Reading a minibinder's interface with an archaeal methylmalonyl-CoA epimerase

The surface that the binder covered on this archaeal methylmalonyl-CoA epimerase was built from strands bearing hydrophobic and polar side chains, bordered by loops and a positively charged helix. The binder, a 74-residue miniprotein, laid its second helix across the strands, with its third and fourth helices touching the edges.

The target's sequence: MPEIWFDHIGIACESNDKSEKFWSLLGFNITGQEENVQQGVKIRFMEGNNAPQPRLELLEPISEDTPVGRFISKRGAGVQQVALATDDLTSLLDILKSNNVRLINEEPVQGAGGSMISFIHPSSTGGVLVELVQKEP

The starting binder: DDDDDDDDDDDDDDEFDFLMNIMFIFARHIRRERRRNGGSASPSASQRRLLQELMDMMKEYGGDVSQLSFLLSF

In silico complex, binder last:
């Protein structure tokens, strides 16, 4: 079994400022932010004091007609995705296929930082958006 | 009787929204890599293939994908 650990969690927020206050009380620190005008989202990155993982990505929509805005309108604010890191994505995907897990992409695709990634179809995760990312332990 | 609102339509909307959010996440990956490389990298052939597969799956669930062009603007 490949090593598996949490890499990051995306959290849809009505207000990043309000949500950040809670996480800061738990000892998470702001490590960056960005605004993606094309996707209509403001992103705030947070990490805990004791470990850089999982990283939090707070996602505030600019308007209701954006992907995160639609998520909040339909499901409410909350966890939008979970990203799991693994040291051997190819082997992990083989195990998942052997157990009838439905994958969005059966072949890994390159993501940010050159990391190879795959997405699991939510019918196999109980409705959770799960991203798998190849990383070094 | 709800002939216009059967249970399959509700499931298709959920599936469409999940796929749209996967596309949102994946496009962010491509966009982050573009910023690291000075802003001129286009999606690779394998990245374009996955974007197309996501679009095809979303169409299968009865959604209108024409309004998602902003997700694919790189």
């Amino acid at each position: 079994m490949p090593e598996i650990w949490f890499d990051h969690i995306g959290i849809a927020c009505e207000s990043n400022d309000k949500s950040e206050k809670f996480w800061s009380l738990l000892g998470f620190n702001i490590t960056g932010q960005e605004e993606n005008v094309q996707q209509g989202v403001k992103i705030r990155f947070m990490e805990g004091n004791n470990a850089p993982q999982p990283r939090l990505e707070l996602l505030e929509p600019i308007s209701e007609d954006t992907p995160v805005g639609r998520f909040i309108s339909k499901r409410g604010a909350g966890v939008q995705q979970v990203a799991l890191a693994t040291d051997d994505l190819t082997s992990l995907l083989d195990i998942l296929k052997s157990n009838n897990v439905r994958l969005i992409n059966e072949e890994p695709v390159q993501g940010a930082g050159g990391s190879m990634i795959s997405f699991i179809h939510p019918s196999s995760t109980g409705g959770v958006l799960v991203e798998l990312v190849q990383k070094e332990p | 009787d709800d002939d216009d609102d059967d249970d399959d339509d509700d499931d298709d909307d959920d599936e469409f929204d999940f796929l749209m959010n996967i596309m949102f996440i994946f496009a962010r990956h491509i966009r982050r890599e573009r910023r690291r490389n000075g802003g001129s990298a286009s999606p690779s052939a394998s990245q374009r293939r996955l974007l197309q597969e996501l679009m095809d799956m979303m169409k299968e669930y009865g959604g209108d994908v024409s309004q998602l062009s902003f997700l694919l603007s790189f």

All structures and binding changes described here were computed, and none was measured. Each round applied one or two swaps to the baseline, the best design up to that point. Swapped residues always belong to the binder.

The first round made R32→K and R36→K in helix 2. R32 had packed on the target's F45 and A112 and formed a salt bridge with E57, close to the like-charged R55, while R36 had grazed G113. With both applied, binding was predicted to persist about unchanged, so the baseline stayed. K32 kept only A112, and K36 made no steady contact, suggesting that neither arginine was essential.

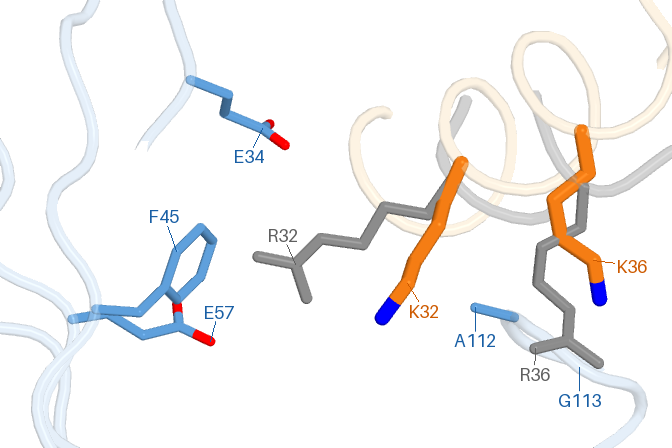
R32→K and R36→K near the target's F45, E57, A112 and G113, with old side chains gray, new ones orange and target residues blue. Throughout, dashed lines are the polar contacts of just the one model drawn; the text counts only contacts that most of the models share.

Next came S46→D in helix 3 and L71→T in helix 4. S46 had brushed the target's V109, and L71 had rested on Q39 and P67. The pair was binding-neutral in the prediction and was set aside. Both new residues only skimmed those partners, so the leucine's packing seemed dispensable.

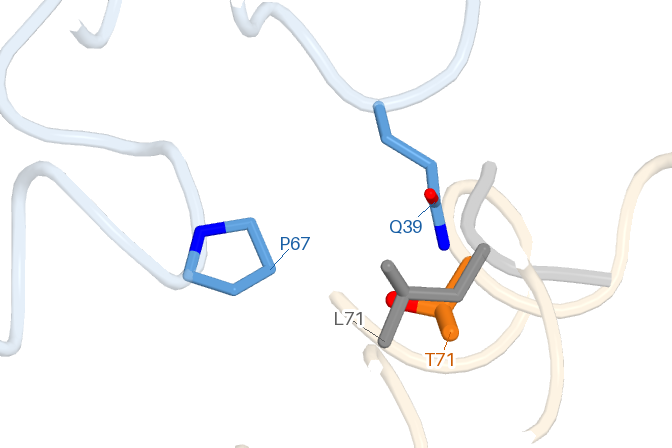
L71→T beside the target's Q39 and P67.

Round three combined F18→D in helix 2 with L71→Q. F18 had lain against the target's R75, P122 and G127, and L71 against Q39 and P67. The model suggested that the pair left affinity higher than before, and it became the baseline. D18 retained P122 and Q71 retained P67, while the binder's E15 and R32 gained salt bridges to the target's R102 and E34. An acid may suit the positive surroundings of R75 better than a ring does, though this round could not separate the swaps.

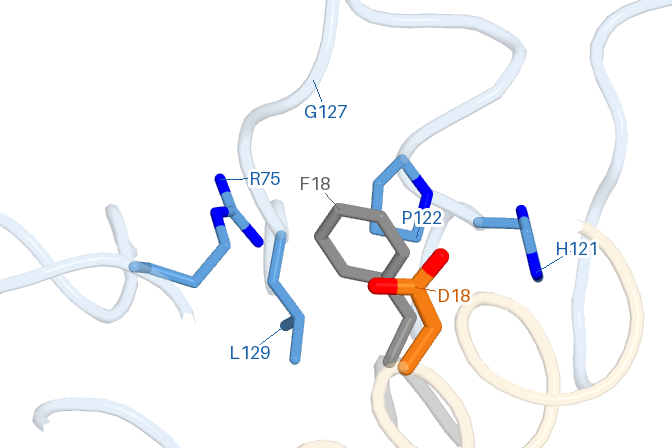
F18→D among the target's R75, H121, P122, G127 and L129.

L54→I changed a helix 3 residue that had only just reached the target's I104. Variant and baseline were predicted to bind about equally, and the leucine stayed. I54 did pack on I104, but this extra hydrophobic contact apparently added little.

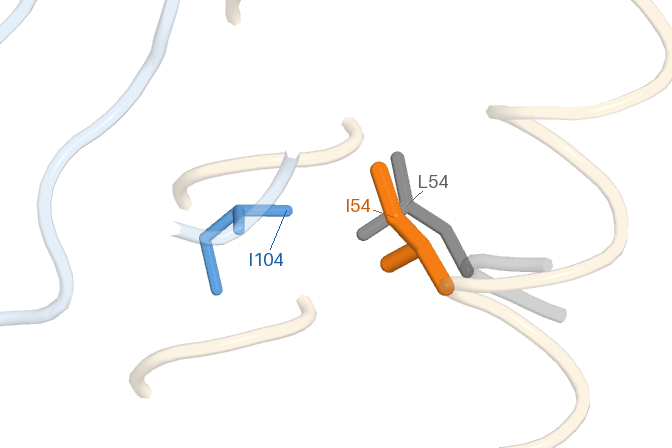
L54→I next to the target's I104.

The fifth round tried R32→E and Q47→N. R32 had paired with the target's E34 and touched A112, near R55, while Q47 in helix 3 had hydrogen-bonded to the backbone of Q110. Binding was expected to hold roughly steady, and neither swap was kept. N47 preserved the hydrogen bond, and E32 still touched A112 but now faced a like charge in E34. With both an acid and a base nearby, position 32 may have had no clearly preferable charge.

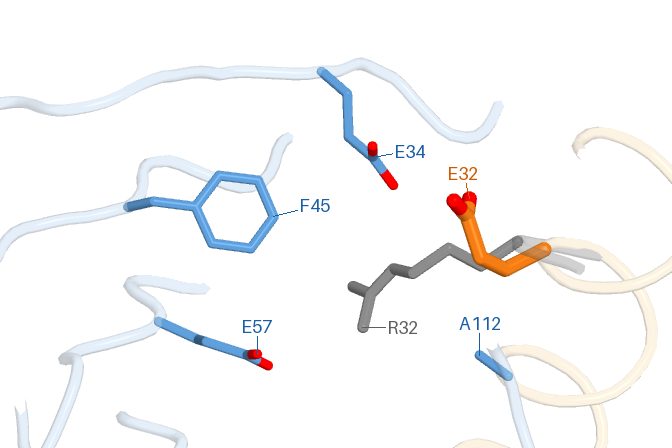
R32→E near the target's E34, F45, E57 and A112.

D13→E and Q71→L followed. D13, in helix 2, had made marginal contact with the target's K74, and Q71 had leaned on P67. The computed result was neutral, leaving the baseline in place. E13 formed a salt bridge with K74, and L71 recovered Q39. Since restoring leucine had no evident cost, F18→D was the likelier source of round three's gain, although E13 could have masked a loss.

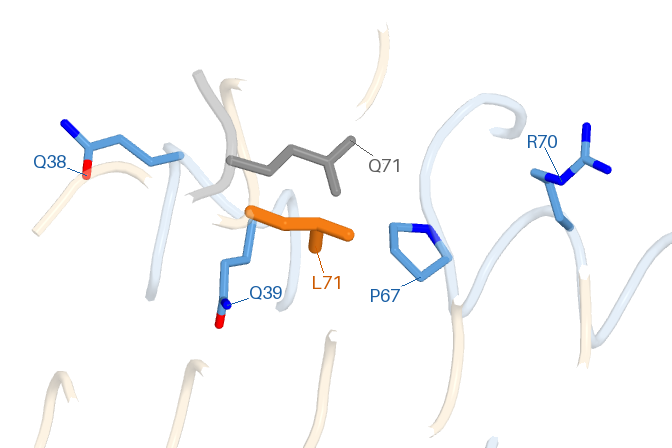
Q71→L beside the target's Q38, Q39, P67 and R70.

Round seven made N21→S and F26→T in helix 2. N21 had lightly touched the target's P67, F71, Q80 and L129, whereas F26 had packed on V109, I117 and F119. The model put affinity lower than before, and the variant was dropped. S21 gained a hydrogen bond to Q80, but T26 scarcely reached F119. Uncovering that hydrophobic patch was the probable cost, though neither swap was tried alone.

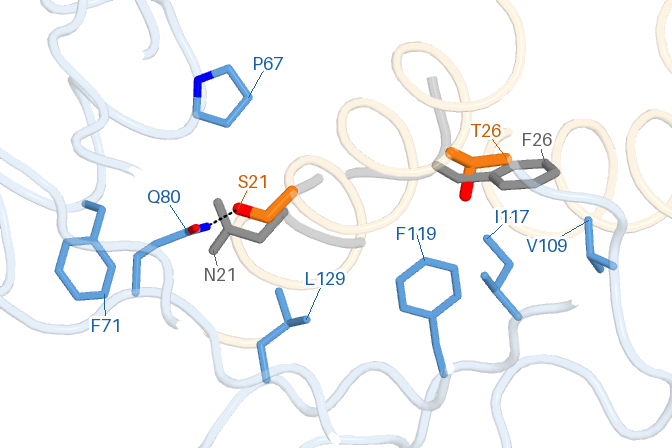
F26→T and N21→S with the target's F71, Q80, V109, I117 and F119.

F24→L in helix 2 was then paired with L50→S in helix 3. F24 had nestled among the target's Q39, V41, P67 and V68, with a backbone hydrogen bond to Q39, and L50 had covered N105 and V109. Against the baseline, this variant was predicted to bind far more weakly, and it was discarded. The binder could not be placed reliably, so no new contacts could be read. Shrinking either hydrophobic side chain might have removed an anchor.

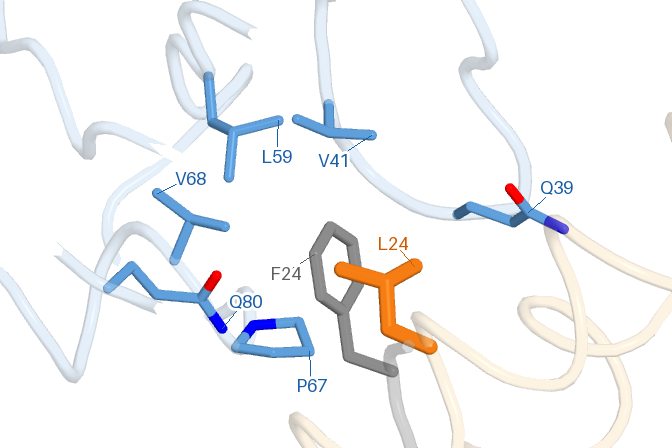
F24→L among the target's Q39, V41, P67 and V68.

The ninth round made E15→Q in helix 2 and L50→D. E15 had held a salt bridge with the target's R102 and a hydrogen bond with H121, and L50 had sat on N105 and V109. With these applied, binding was predicted to weaken sharply, and the baseline stood. Again the binder's position was uncertain. Both this round and the previous one had put a polar residue at position 50, hinting that the leucine supported the interface or the binder's own fold.

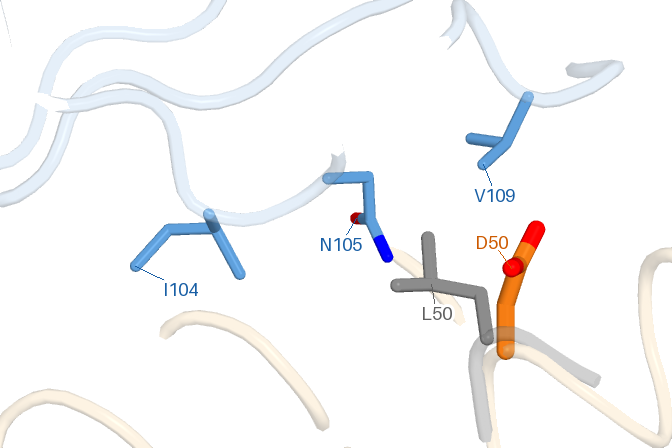
L50→D near the target's I104, N105 and V109.

D17→I and H29→N both lay in helix 2. D17 had formed a salt bridge with the target's K74, while H29 had packed on G111 and I117 and hydrogen-bonded to E131 and the A112 backbone. The pair was modelled as binding-neutral and was not adopted. I17 spread over R70, F71, K74 and R75, and N29 kept the A112 bond but lost E131 and I117. The binder's D14 picked up salt bridges to K74 and R75, so gains and losses may have cancelled.

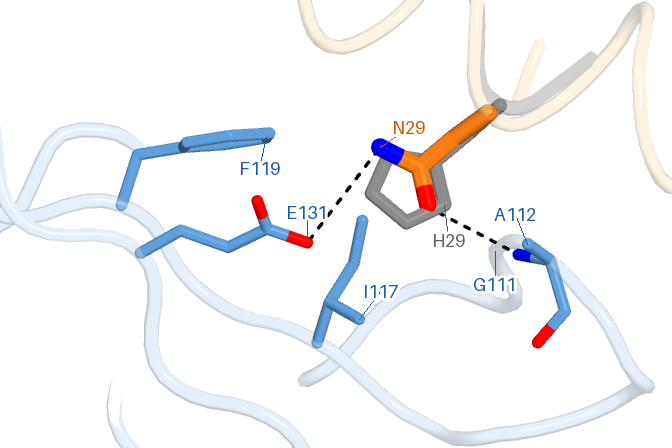
H29→N beside the target's G111, A112, I117 and E131.

S42→G altered a loop residue with no lasting contact with the target. The model left affinity about where it was, and the serine remained. G42 also stayed clear of the target, which probably explained the indifference.

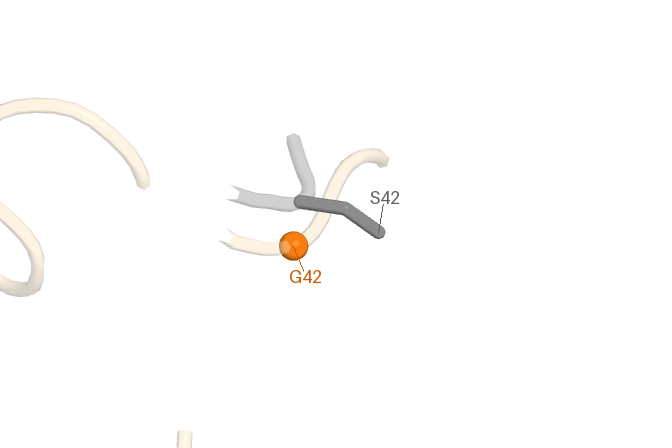
S42→G, with no target residue close enough to be drawn.

Round twelve joined I25→T in helix 2 with Q71→E. I25 had packed on the target's Q81, F119 and L129, and Q71 on P67. The variant was predicted to bind more tightly than the baseline and replaced it. T25 kept Q81 and F119 and added a hydrogen bond to Q80, while the binder's N21 bonded to the Q80 backbone. E71 touched Q38 and P67 and formed a salt bridge with R70. A smaller residue in a partly polar site and an acid beside the positive helix were both plausible contributors.

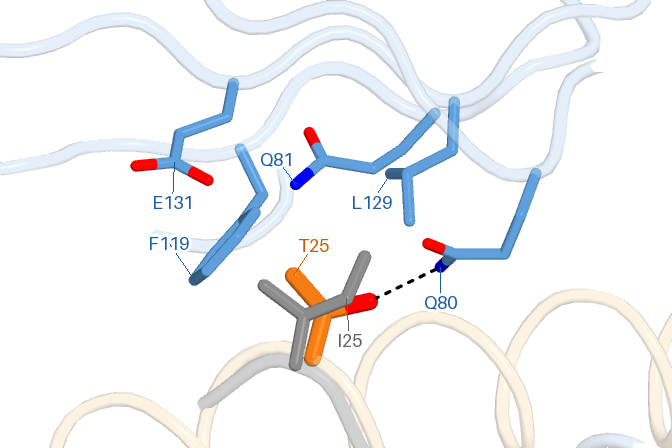
I25→T among the target's Q80, Q81, F119 and L129.

The next round made E15→Q and R28→W. E15 had engaged the target's R102 and H121, and R28, in helix 2, had lain on I43 and paired with E57. Binding was expected to weaken with these swaps, so both were rejected. Q15 barely reached its partners, and W28 packed on I43 and F45, which apparently did not repay the loss of both salt bridges. The binder could still be placed despite E15→Q, pointing further toward L50→D as the main trouble in round nine.

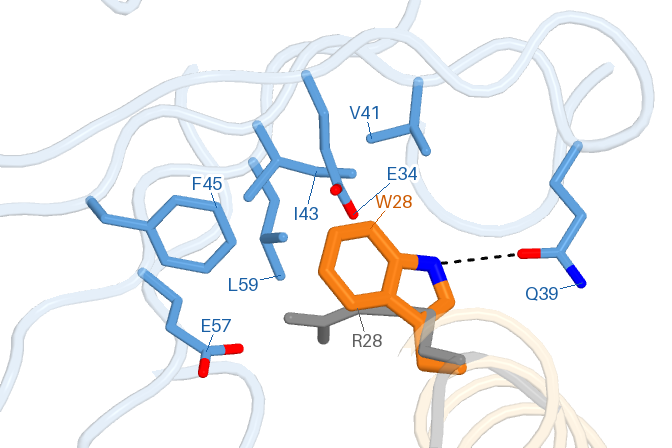
R28→W near the target's I43, F45 and E57.

D14→W in helix 2 came with Q47→W. D14 had grazed the target's R75, and Q47 had bonded to the Q110 backbone. The pair was a large predicted loss for binding and was not carried forward. W14 packed on I104 and H121, and W47 added V109 while keeping its bond, but the binder shifted. Its D13 lost the salt bridge to the target's K74, and its E15 lost R102 and H121. One or both bulky rings may have forced that move.

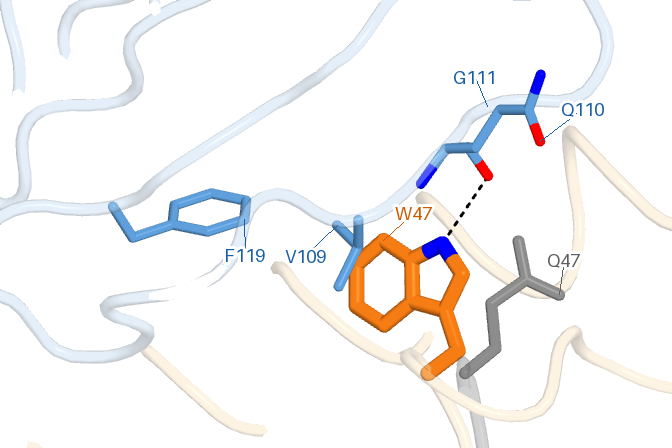
Q47→W beside the target's V109, Q110 and G111.

R31→H changed a helix 2 residue that had rested on the target's Q38 and Q39. The model suggested higher affinity than before, and this became the baseline. H31 kept both glutamines and added N36. A compact ring probably fitted these neutral amides better than a long, charged chain, and here the gain belonged to a single swap.

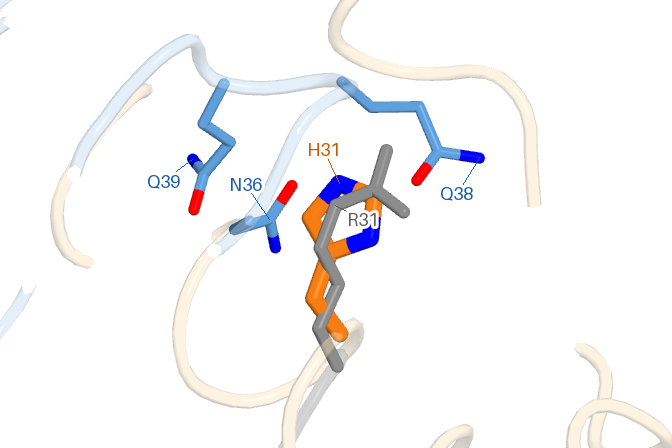
R31→H against the target's N36, Q38 and Q39.

T25→V replaced a residue that had hydrogen-bonded to the target's Q80 and packed on Q81, F119 and L129. Variant and baseline were predicted to bind about the same, so threonine stayed. V25 kept the packing without the hydrogen bond. If position 25 had helped in round twelve, smaller size was a likelier reason than the hydroxyl.

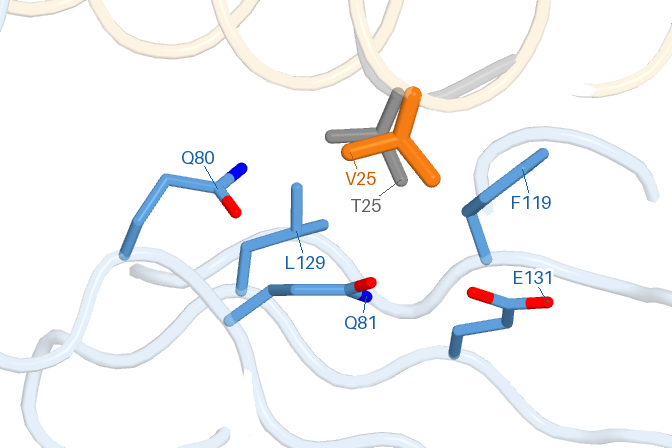
T25→V among the target's Q80, Q81, F119 and L129.

The best design overall carried F18→D, I25→T, R31→H and L71→E. It was predicted to bind far better than the start, with a confidently modelled interface. In that model, D18 formed a salt bridge with the target's R75, while E71 packed on Q38 and P67 without its earlier bridge to R70.

The final binder: DDDDDDDDDDDDDDEFDDLMNIMFTFARHIHRERRRNGGSASPSASQRRLLQELMDMMKEYGGDVSQLSFELSF

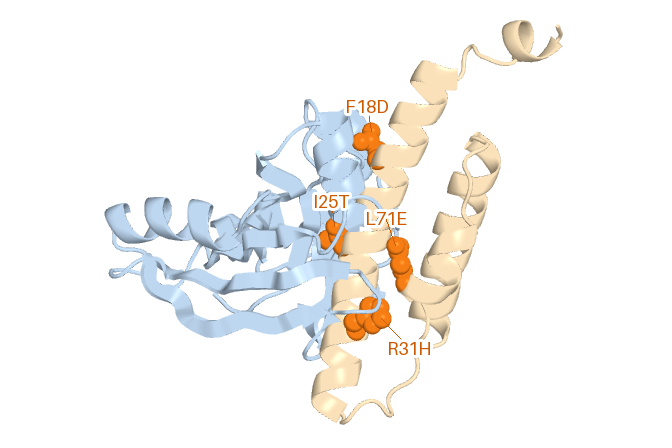
The whole final complex, with the target pale blue, the binder pale orange and side chains that differ from the start as orange spheres.

For this target, the predictions favored a hydrophobic core to the interface: the binder's F24 against the target's V41, P67 and V68, F26 against V109, I117 and F119, and L50 over V109. The binder's I22 also packed on I104, F119 and L129, but was never varied. Around that core, they favored acids at positions 15 and 18 facing the target's R102 and R75, arginine at 28 facing E57, a small branched residue at 25, and histidine at 31 against N36, Q38 and Q39. Positions 32, 36, 42, 46, 54 and 71 tolerated change.

The predictions argued against shrinking F24 or F26, making position 50 polar, removing the charges at 15 and 28 together, and placing tryptophans at 14 and 47. Those warnings all came from paired swaps, so the blame on any single position remained an inference.